Mutating a minibinder against a Mesotoga maturase-domain protein

The target is the group II intron maturase-specific domain-containing protein from unclassified Mesotoga.

Target sequence: MRQKIRRMRLQTKSYLSIEELSERINPVIRGWINYYGHFRRFEMYTVLSRLNKALVHWVRNKYKKRRGLTKASKWLKALARREPHLFVHWTMGIFYMAG

Starting binder, 94 residues: MSPLEKALENPNDPDLAEDALEDARREYKKKGKKGLDRILEEVKSMDLSDLPEVIVDFIDSTIEAVEETDDPEEKQEGLIAAILLMIFGKAVAQ

A model of the two together, with the target as the first chain:
């Protein structure tokens, strides 16, 4: 049981599958869009793009073959093209990756 | 109380949120890197223990990215993102 949040980073949740991670994150993404989408749209999109950067680091932590930033980014971009509904923000075209 | 502290106490007040963002932007404009460092330390000092874990994890990932970059524009963008995530997290926690 997790009783206290201890400044853990999102990318350290590599014990989850990508599907389990999306189930935890998607409600937050929906809430974020509802909260800011009508009066801070630019900032809303910028923050969701930063979420993709954190997801790339999660991929690096999860998969030995993809520890390189470029490989992890390409894999996640390909996943977003193949399964655009896996994360809510991907359906809005927010999947730009650095690298 | 700082603009950020006020916004976190009343997260559904859009004027307080704007005040917090304007304060961070003004610190950067007037003081450059020193202003960014000040805002970063304020952000890191906030008590997030009442926020949902996923939101805190995202805030912490954002703070790490801010600390790792040498680009002051990227630092500013990341600090704005962290502030907005904190305000959102407080609203969700109510």
């Amino acid at each position: 049981m997790r009783q206290k949040i201890r400044r853990m980073r999102l990318q350290t949740k590599s014990y989850l599958s990508i599907e389990e991670l999306s189930e935890r994150i998607n409600p937050v993404i929906r809430g974020w869009i509802n909260y800011y989408g009508h009066f801070r749209r630019f900032e809303m999109y910028t923050v969701l793009s930063r979420l993709n950067k954190a997801l790339v680091h999660w991929v690096r932590n999860k998969y030995k073959k993809r520890r390189g930033l470029t490989k992890a980014s390409k894999w996640l971009k390909a996943l977003a093209r193949r399964e655009p509904h896996l994360f809510v923000h991907w359906t809005m075209g927010i999947f730009y990756m650095a690298g | 109380m700082s603009p950020l502290e006020k916004a976190l106490e009343n997260p559904n007040d859009p004027d307080l949120a704007e005040d917090a963002l304007e304060d961070a932007r003004r610190e950067y404009k007037k003081k450059g890197k020193k202003g960014l460092d000040r805002i970063l330390e304020e952000v890191k000092s906030m008590d997030l223990s009442d926020l949902p874990e996923v939101i805190v994890d995202f805030i912490d990932s954002t703070i790490e990215a801010v600390e790792e970059t040498d680009d002051p524009e990227e630092k500013q963008e990341g600090l704005i993102a962290a502030i907005l995530l904190m305000i959102f997290g407080k609203a969700v926690a109510q």

All structures and binding effects described here are computed, not measured.

It is through E53D+E64A+L85M+I87Y that the binder is first modified, and its predicted affinity falls sharply. In binder helix 4, the shorter D53 and A64 lose salt bridges to target K13 and R9 and a hydrogen bond to Q11. In helix 5, M85 extends to target R50 and Y87 settles against target Y35, while the whole binder shifts. The lost polar bonds may outweigh the added packing, but no single mutation can be blamed. The starting design remains the running best.

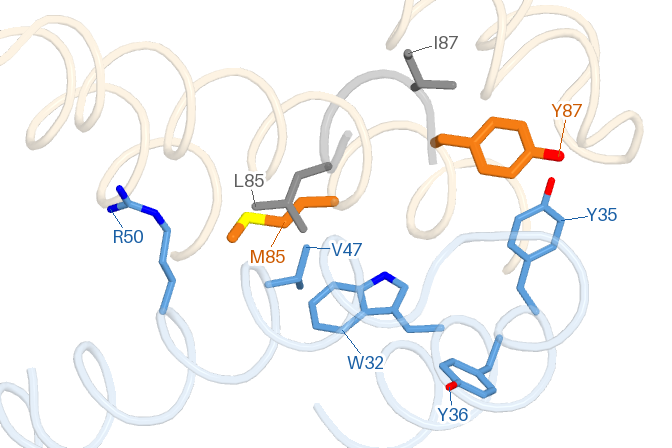
L85M+I87Y beside target W32, Y35, Y36, V47 and R50, with old side chains gray, new ones orange and target residues blue. These views use one predicted model apiece and draw its polar contacts as dashes; the description keeps to bonds found in a majority of the models.

Next to the running best, the I87L mutant is predicted to bind worse. Either side chain at this helix 5 position only grazes target Y35 and Y36, and binder L84 gains contact with target V47. The contacts do not explain the decline.

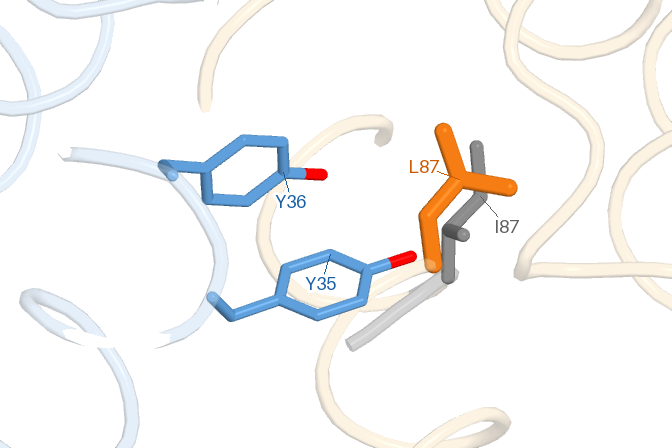
I87L beside target Y35 and Y36.

Following L21D, the modelled complex shows greatly impaired binding. The leucine in binder helix 2 rests against target R40. Aspartate adds a salt bridge to that arginine but also puts a negative charge near target E43, and binder F58 loses contact with target R50. Repulsion and the loss of a nonpolar side chain may cost more than the bridge returns.

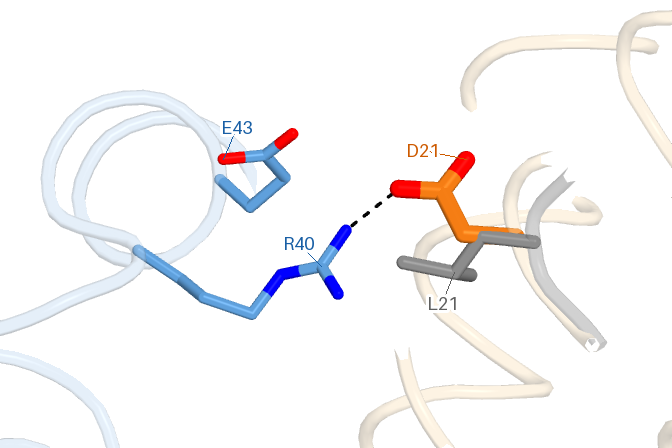
L21D with target R40 and E43.

The complex formed with the binder bearing A17Y is likely looser than with the running best. Alanine in helix 2 hardly reaches target R40, whereas tyrosine lies against both Y36 and R40. Binder L21 loses its own contact with that arginine, so the rigid ring may be rearranging this patch without improving the fit.

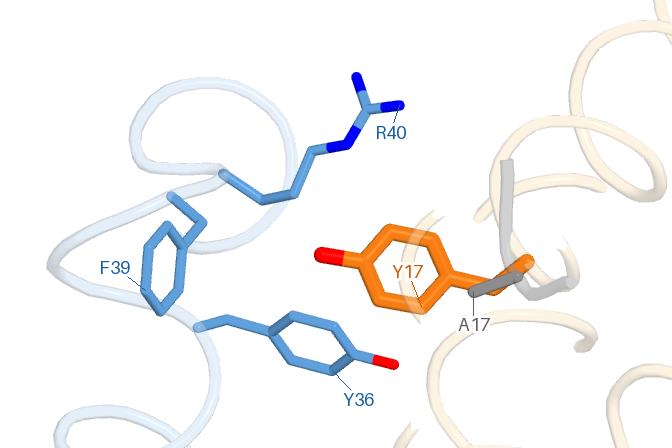
A17Y with target Y36, F39 and R40.

Here E53D+F58I+S61G+A65M lowers predicted binding steeply. No reliable placement emerges for this helix 4 mutant, so its contacts are unknown. Previously, binder E53 paired with target K13, F58 lay against target V47, R50 and L51, and S61 hydrogen-bonded to target Q11 and the L10 backbone. Losing the ring and hydroxyl could matter, as could glycine's tendency to weaken helices.

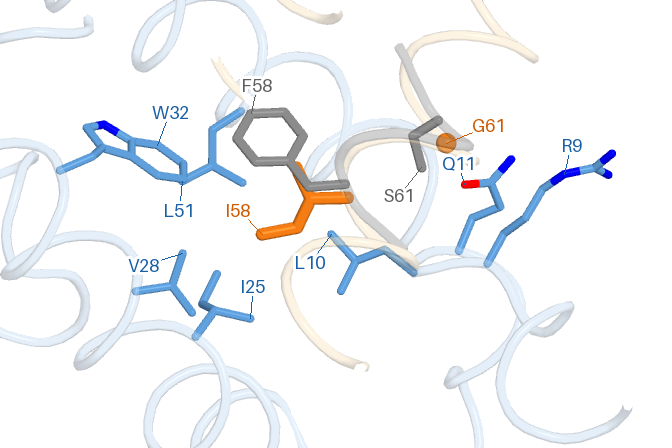
F58I+S61G with target L10, Q11, V28, W32 and L51.

L21F on the target: probable impairment. Phenylalanine keeps the helix 2 contact with target R40, and binder P14 gains one with target F39, so the contacts offer no clear cause. Leucine fares better here than either the ring or the acid, and it stays.

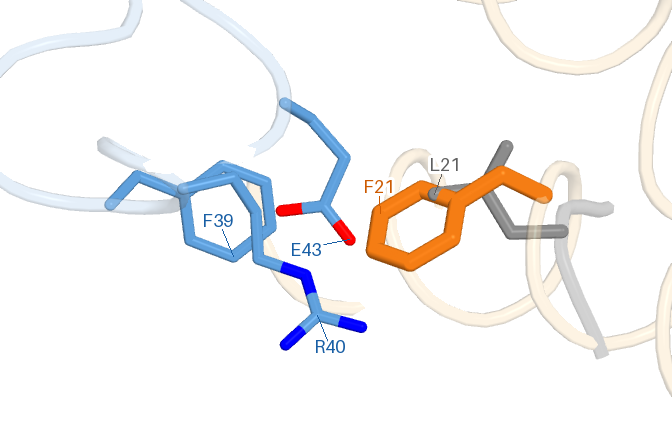
L21F near target F39, R40 and E43.

With T62A, the binder's predicted affinity drops a long way. The helix 4 threonine only brushes target R50, and alanine makes no lasting contact. The larger changes are nearby: binder D57 loses target M8 and L10, while binder F58 trades target V47 for V28. Threonine may therefore help position the helix that presents these side chains.

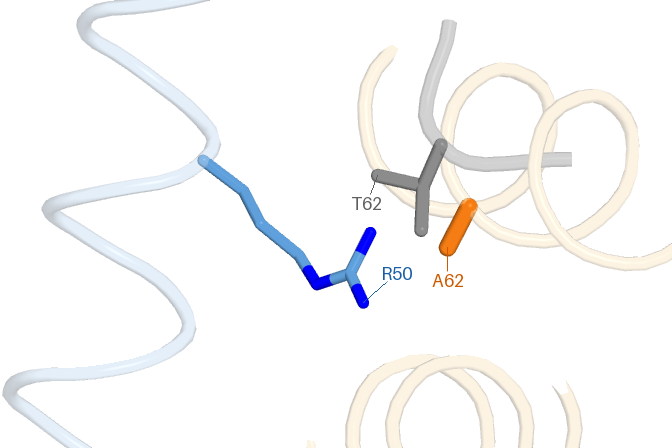
T62A near target R50.

Compared with the running best, the L51F mutant is expected to bind about equally well. This binder loop position has no persistent contact with the target as either leucine or phenylalanine, which probably explains its tolerance. The mutation is not kept.

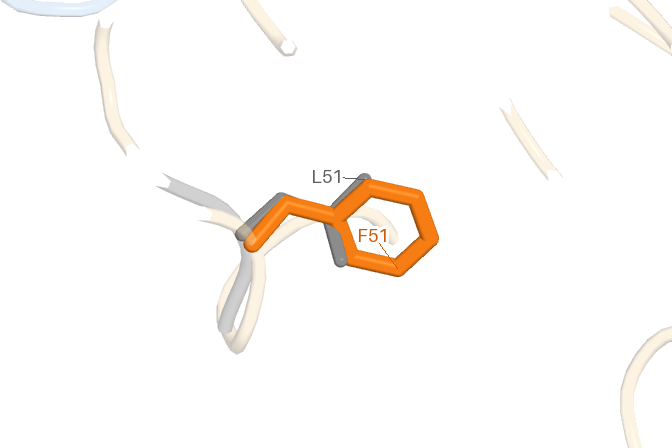
L51F on the binder, with no target residue close enough to draw.

Following F58V, predicted binding is severely impaired. The helix 4 phenylalanine lies against target V47, R50 and L51, and with valine the binder can no longer be placed with confidence. A short, branched side chain probably cannot reach into this largely nonpolar patch, and valine also suits a helix less well.

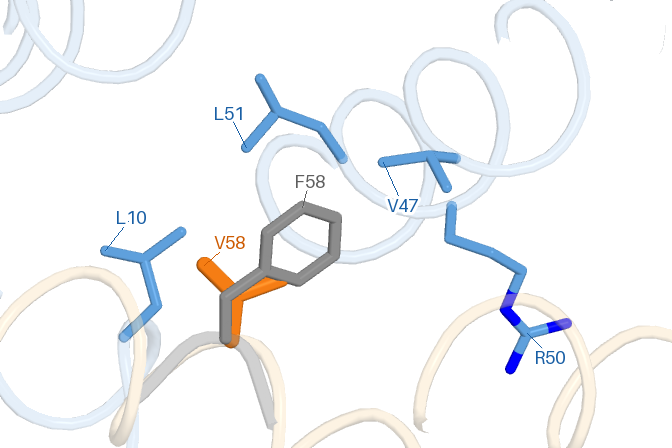
F58V with target L10, V47, R50 and L51.

The complex with the binder bearing A82V is likely tighter than with the running best. Neither residue at this helix 5 position holds a contact with the target, and binder L21 and L84 actually lose packing against target R40 and W32, respectively. Better packing within the binder is possible, but the interface contacts do not account for the gain. A82V is carried forward.

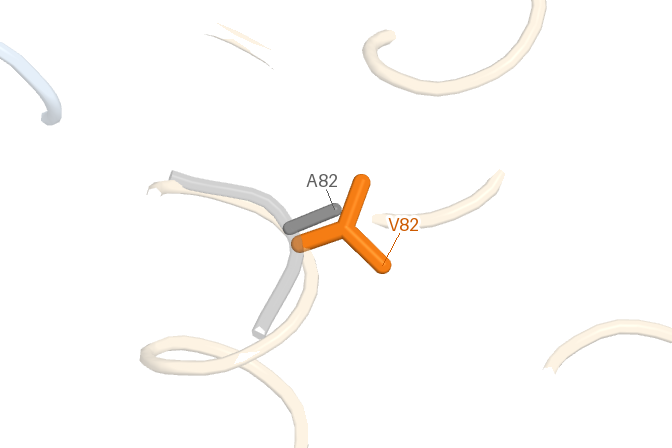
A82V on the binder, with no target residue near enough to show.

Here E18W+S61R+E74K+L84I greatly lowers computed binding, leaving no dependable model of the complex. In the running best, binder E18 pairs with target R40, S61 hydrogen-bonds to target Q11, and L84 sits against target Y36 and E43. Removing acids and adding positive charges plausibly suits this arginine-rich surface poorly, although the mutations' separate effects are unknown.

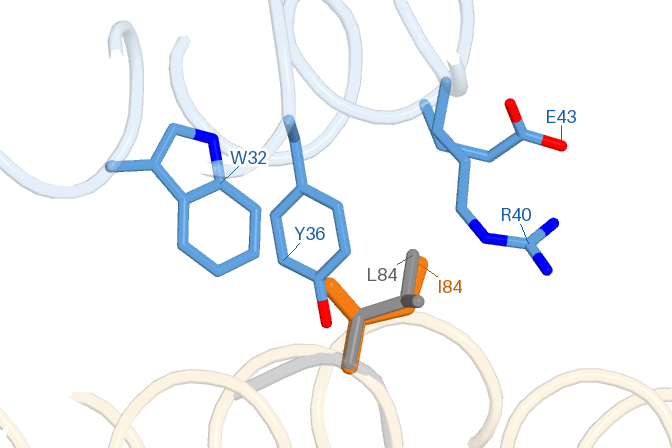
L84I laid onto the earlier design's pose, with target W32, Y36, R40 and E43.

L85V on the target: probable impairment, and a large one. Valine in helix 5 still touches target W32 and V47, and binder A81 and L84 now reach V47 too. Leucine's greater length or stronger helix preference may matter in a way that the contact partners alone do not reveal.

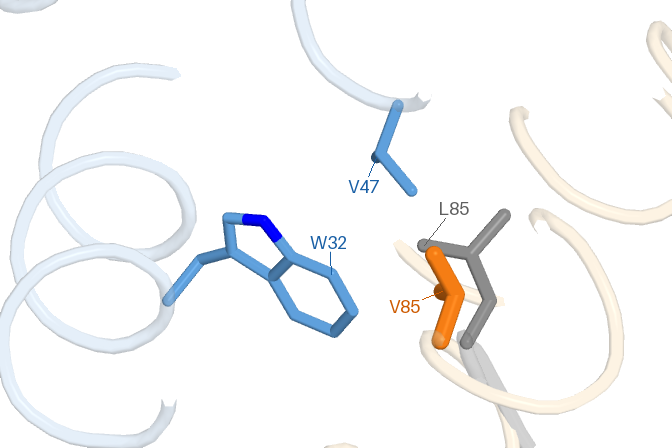
L85V against target W32 and V47.

It is through D13N+A17M+K44V+A65D that the binder is next modified, and its predicted affinity rises. Where the alanines scarcely reached the target, M17 in helix 2 now lies across target Y36, F39 and R40, and D65 in helix 4 meets target K53. Flexible methionine may fit where tyrosine did not, and aspartate suits the basic surroundings. Binder positions 13, in a loop, and 44, in helix 3, make no stable target contact before or after, while binder R25 comes near the like-charged target R40. No mutation can be credited alone, and all four join the running best.

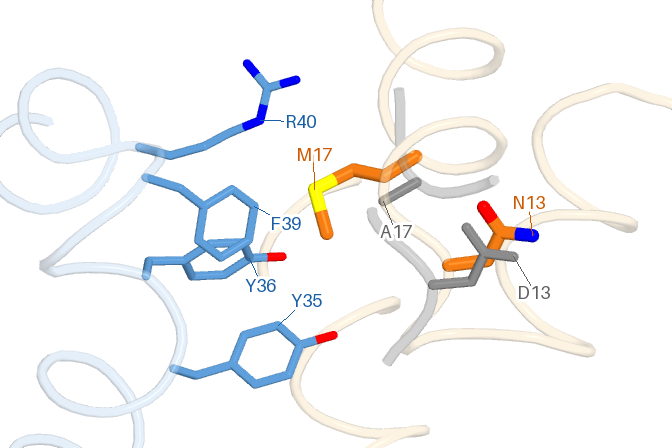
A17M+D13N with target Y35, Y36, F39 and R40.

Next to the running best, the R25M+E74F+A81G+L85W mutant is predicted to bind far worse. The binder sits differently on the target. Its position 85 leaves target W32 and V47 for target L21, I25, A54 and L55, and its position 74 exchanges salt bridges with target R50 and K53 for packing against R60 and L69. Tryptophan may be too bulky for the original site, and glycine may loosen helix 5.

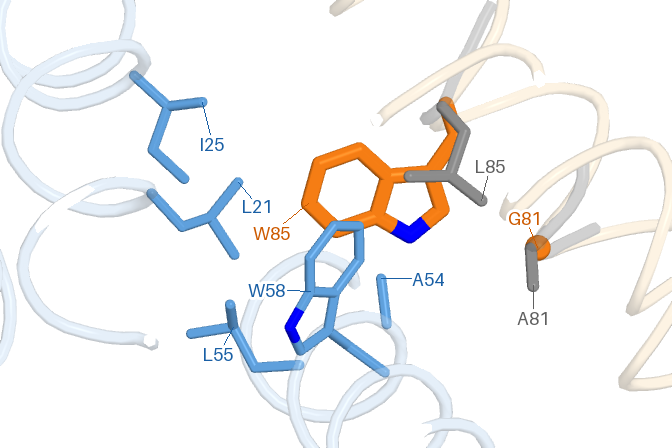
L85W+A81G, with the old binder laid onto the new pose, beside target L21, I25, A54, L55 and W58.

Following F88N, the complex shows much weaker predicted binding. The helix 5 phenylalanine spans target V28, G31, W32, Y35 and Y36, whereas the asparagine mutant finds no convincing position. The target's glycine probably leaves a hollow among aromatic side chains that a ring can fill and a small polar amide cannot.

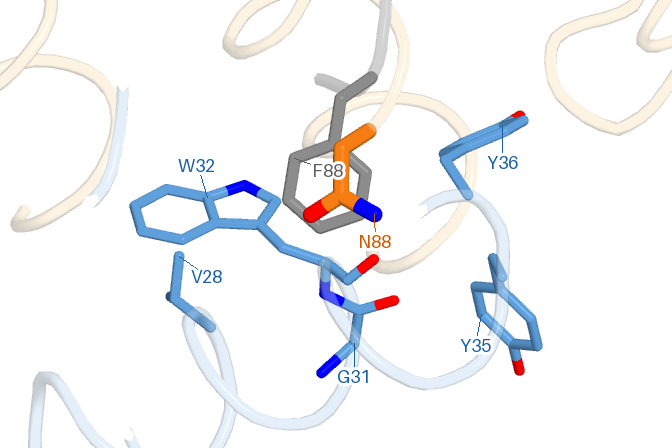
F88N with target V28, G31, W32, Y35 and Y36.

The complex formed with the binder bearing F58W is likely tighter than with the running best. Tryptophan in helix 4 retains target L10, V47 and L51, gives up R50, and adds V28, W32 and L48. Binder A81 also gains contact with target V47. The larger ring appears to fill the hydrophobic pocket more completely, consistent with the poor showing of valine. F58W is carried forward.

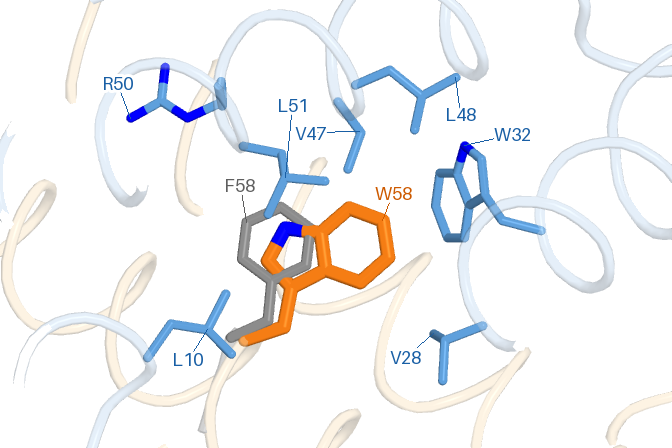
F58W among target L10, V28, W32, V47, L48, R50 and L51.

Here N12L keeps predicted binding roughly steady. The binder loop residue swaps a hydrogen bond to target Y35 for nonpolar contact with it. Binder D65 gains salt bridges to target R50 and K53, while binder R25 loses its bridge to target E43, and binder D60 and E77 lose packing against target R9 and T46. These changes may cancel, and N12 stays.

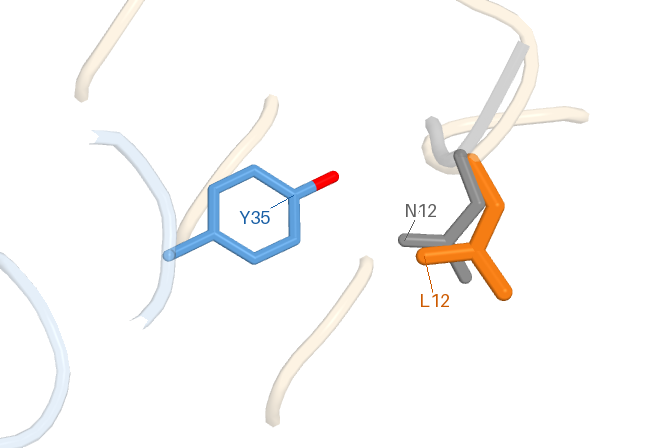
N12L beside target Y35.

D60P+L85F+I87V+F88Y on the target: probable severe impairment. The mutant yields no trustworthy bound structure. Proline removes binder D60's salt bridge to target R6 and may distort helix 4. In helix 5, the larger F85 and the hydroxyl of Y88 could crowd the surface around target W32, but these causes cannot be separated.

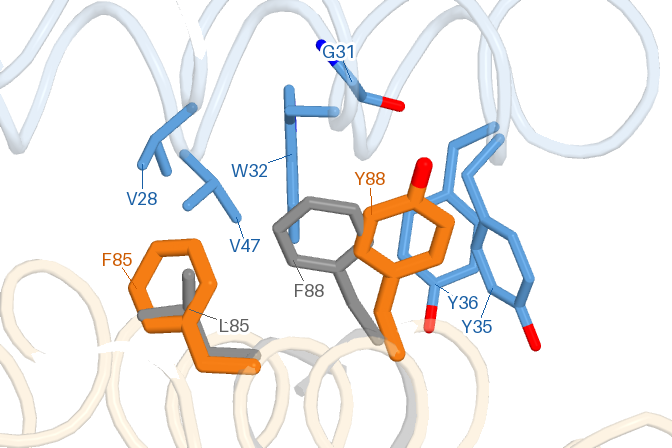
F88Y+L85F laid onto the earlier design's pose, with target V28, G31, W32, Y35, Y36 and V47.

With E74S, the binder's predicted affinity holds about steady. The helix 5 glutamate pairs with target R50 and touches G99, while serine only skims R50. Binder D65 picks up salt bridges to target R50 and K53, which may compensate. The running best is unchanged.

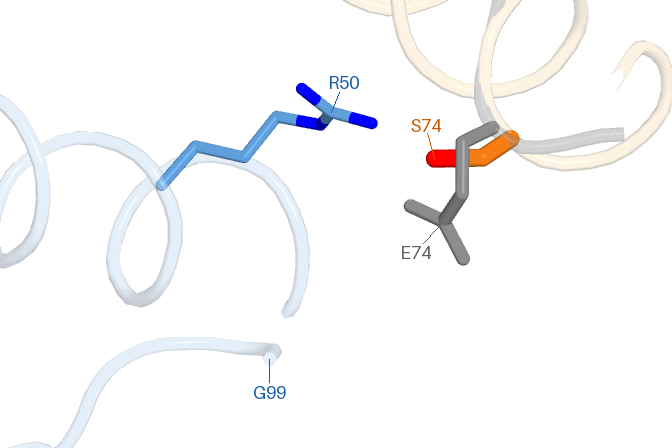
E74S with target R50 and G99.

The best design overall carries D13N+A17M+K44V+F58W+A65D+A82V. It is predicted to bind far better than the start, and its interface is modelled with confidence.

Final binder: MSPLEKALENPNNPDLMEDALEDARREYKKKGKKGLDRILEEVVSMDLSDLPEVIVDWIDSTIEDVEETDDPEEKQEGLIAVILLMIFGKAVAQ

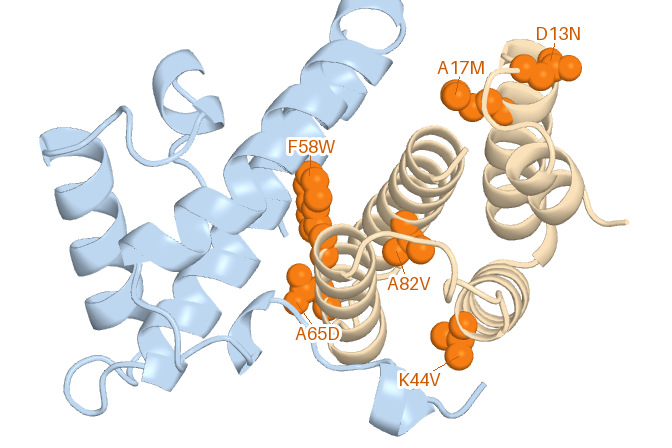
The whole final complex, with the target pale blue, the binder pale orange and side chains that differ from the start as orange spheres.

The predictions favor a binder whose helices 4 and 5 cover the target's nonpolar surface around V28, W32 and V47. Binder position 58 wants a large aromatic side chain, with tryptophan ahead of phenylalanine and valine far behind. Position 88 favors phenylalanine over target G31 and its aromatic neighbors, and position 85 favors leucine against target W32 and V47. The binder also does best with L21, T62, V82 and I87, although they make little direct contact in the final complex.

Around this core, the favored design meets a basic target mainly with acids: binder E18 pairs with target R40, E53 and D57 with target K13, D60 with target R6, E64 with target R9, and E77 with target R50. Binder S61 hydrogen-bonds to target Q11, whereas binder E74 appears replaceable by serine. Binder M17 and D65 are supported only as part of a group of mutations.

The predictions argue against shrinking binder positions 58, 85 or 88, placing rings at 17 or 21, and adding an acid beside target E43. Combinations that strip acids or put glycine or proline into the interface helices also fare poorly. An added contact or salt bridge does not by itself mean better predicted binding.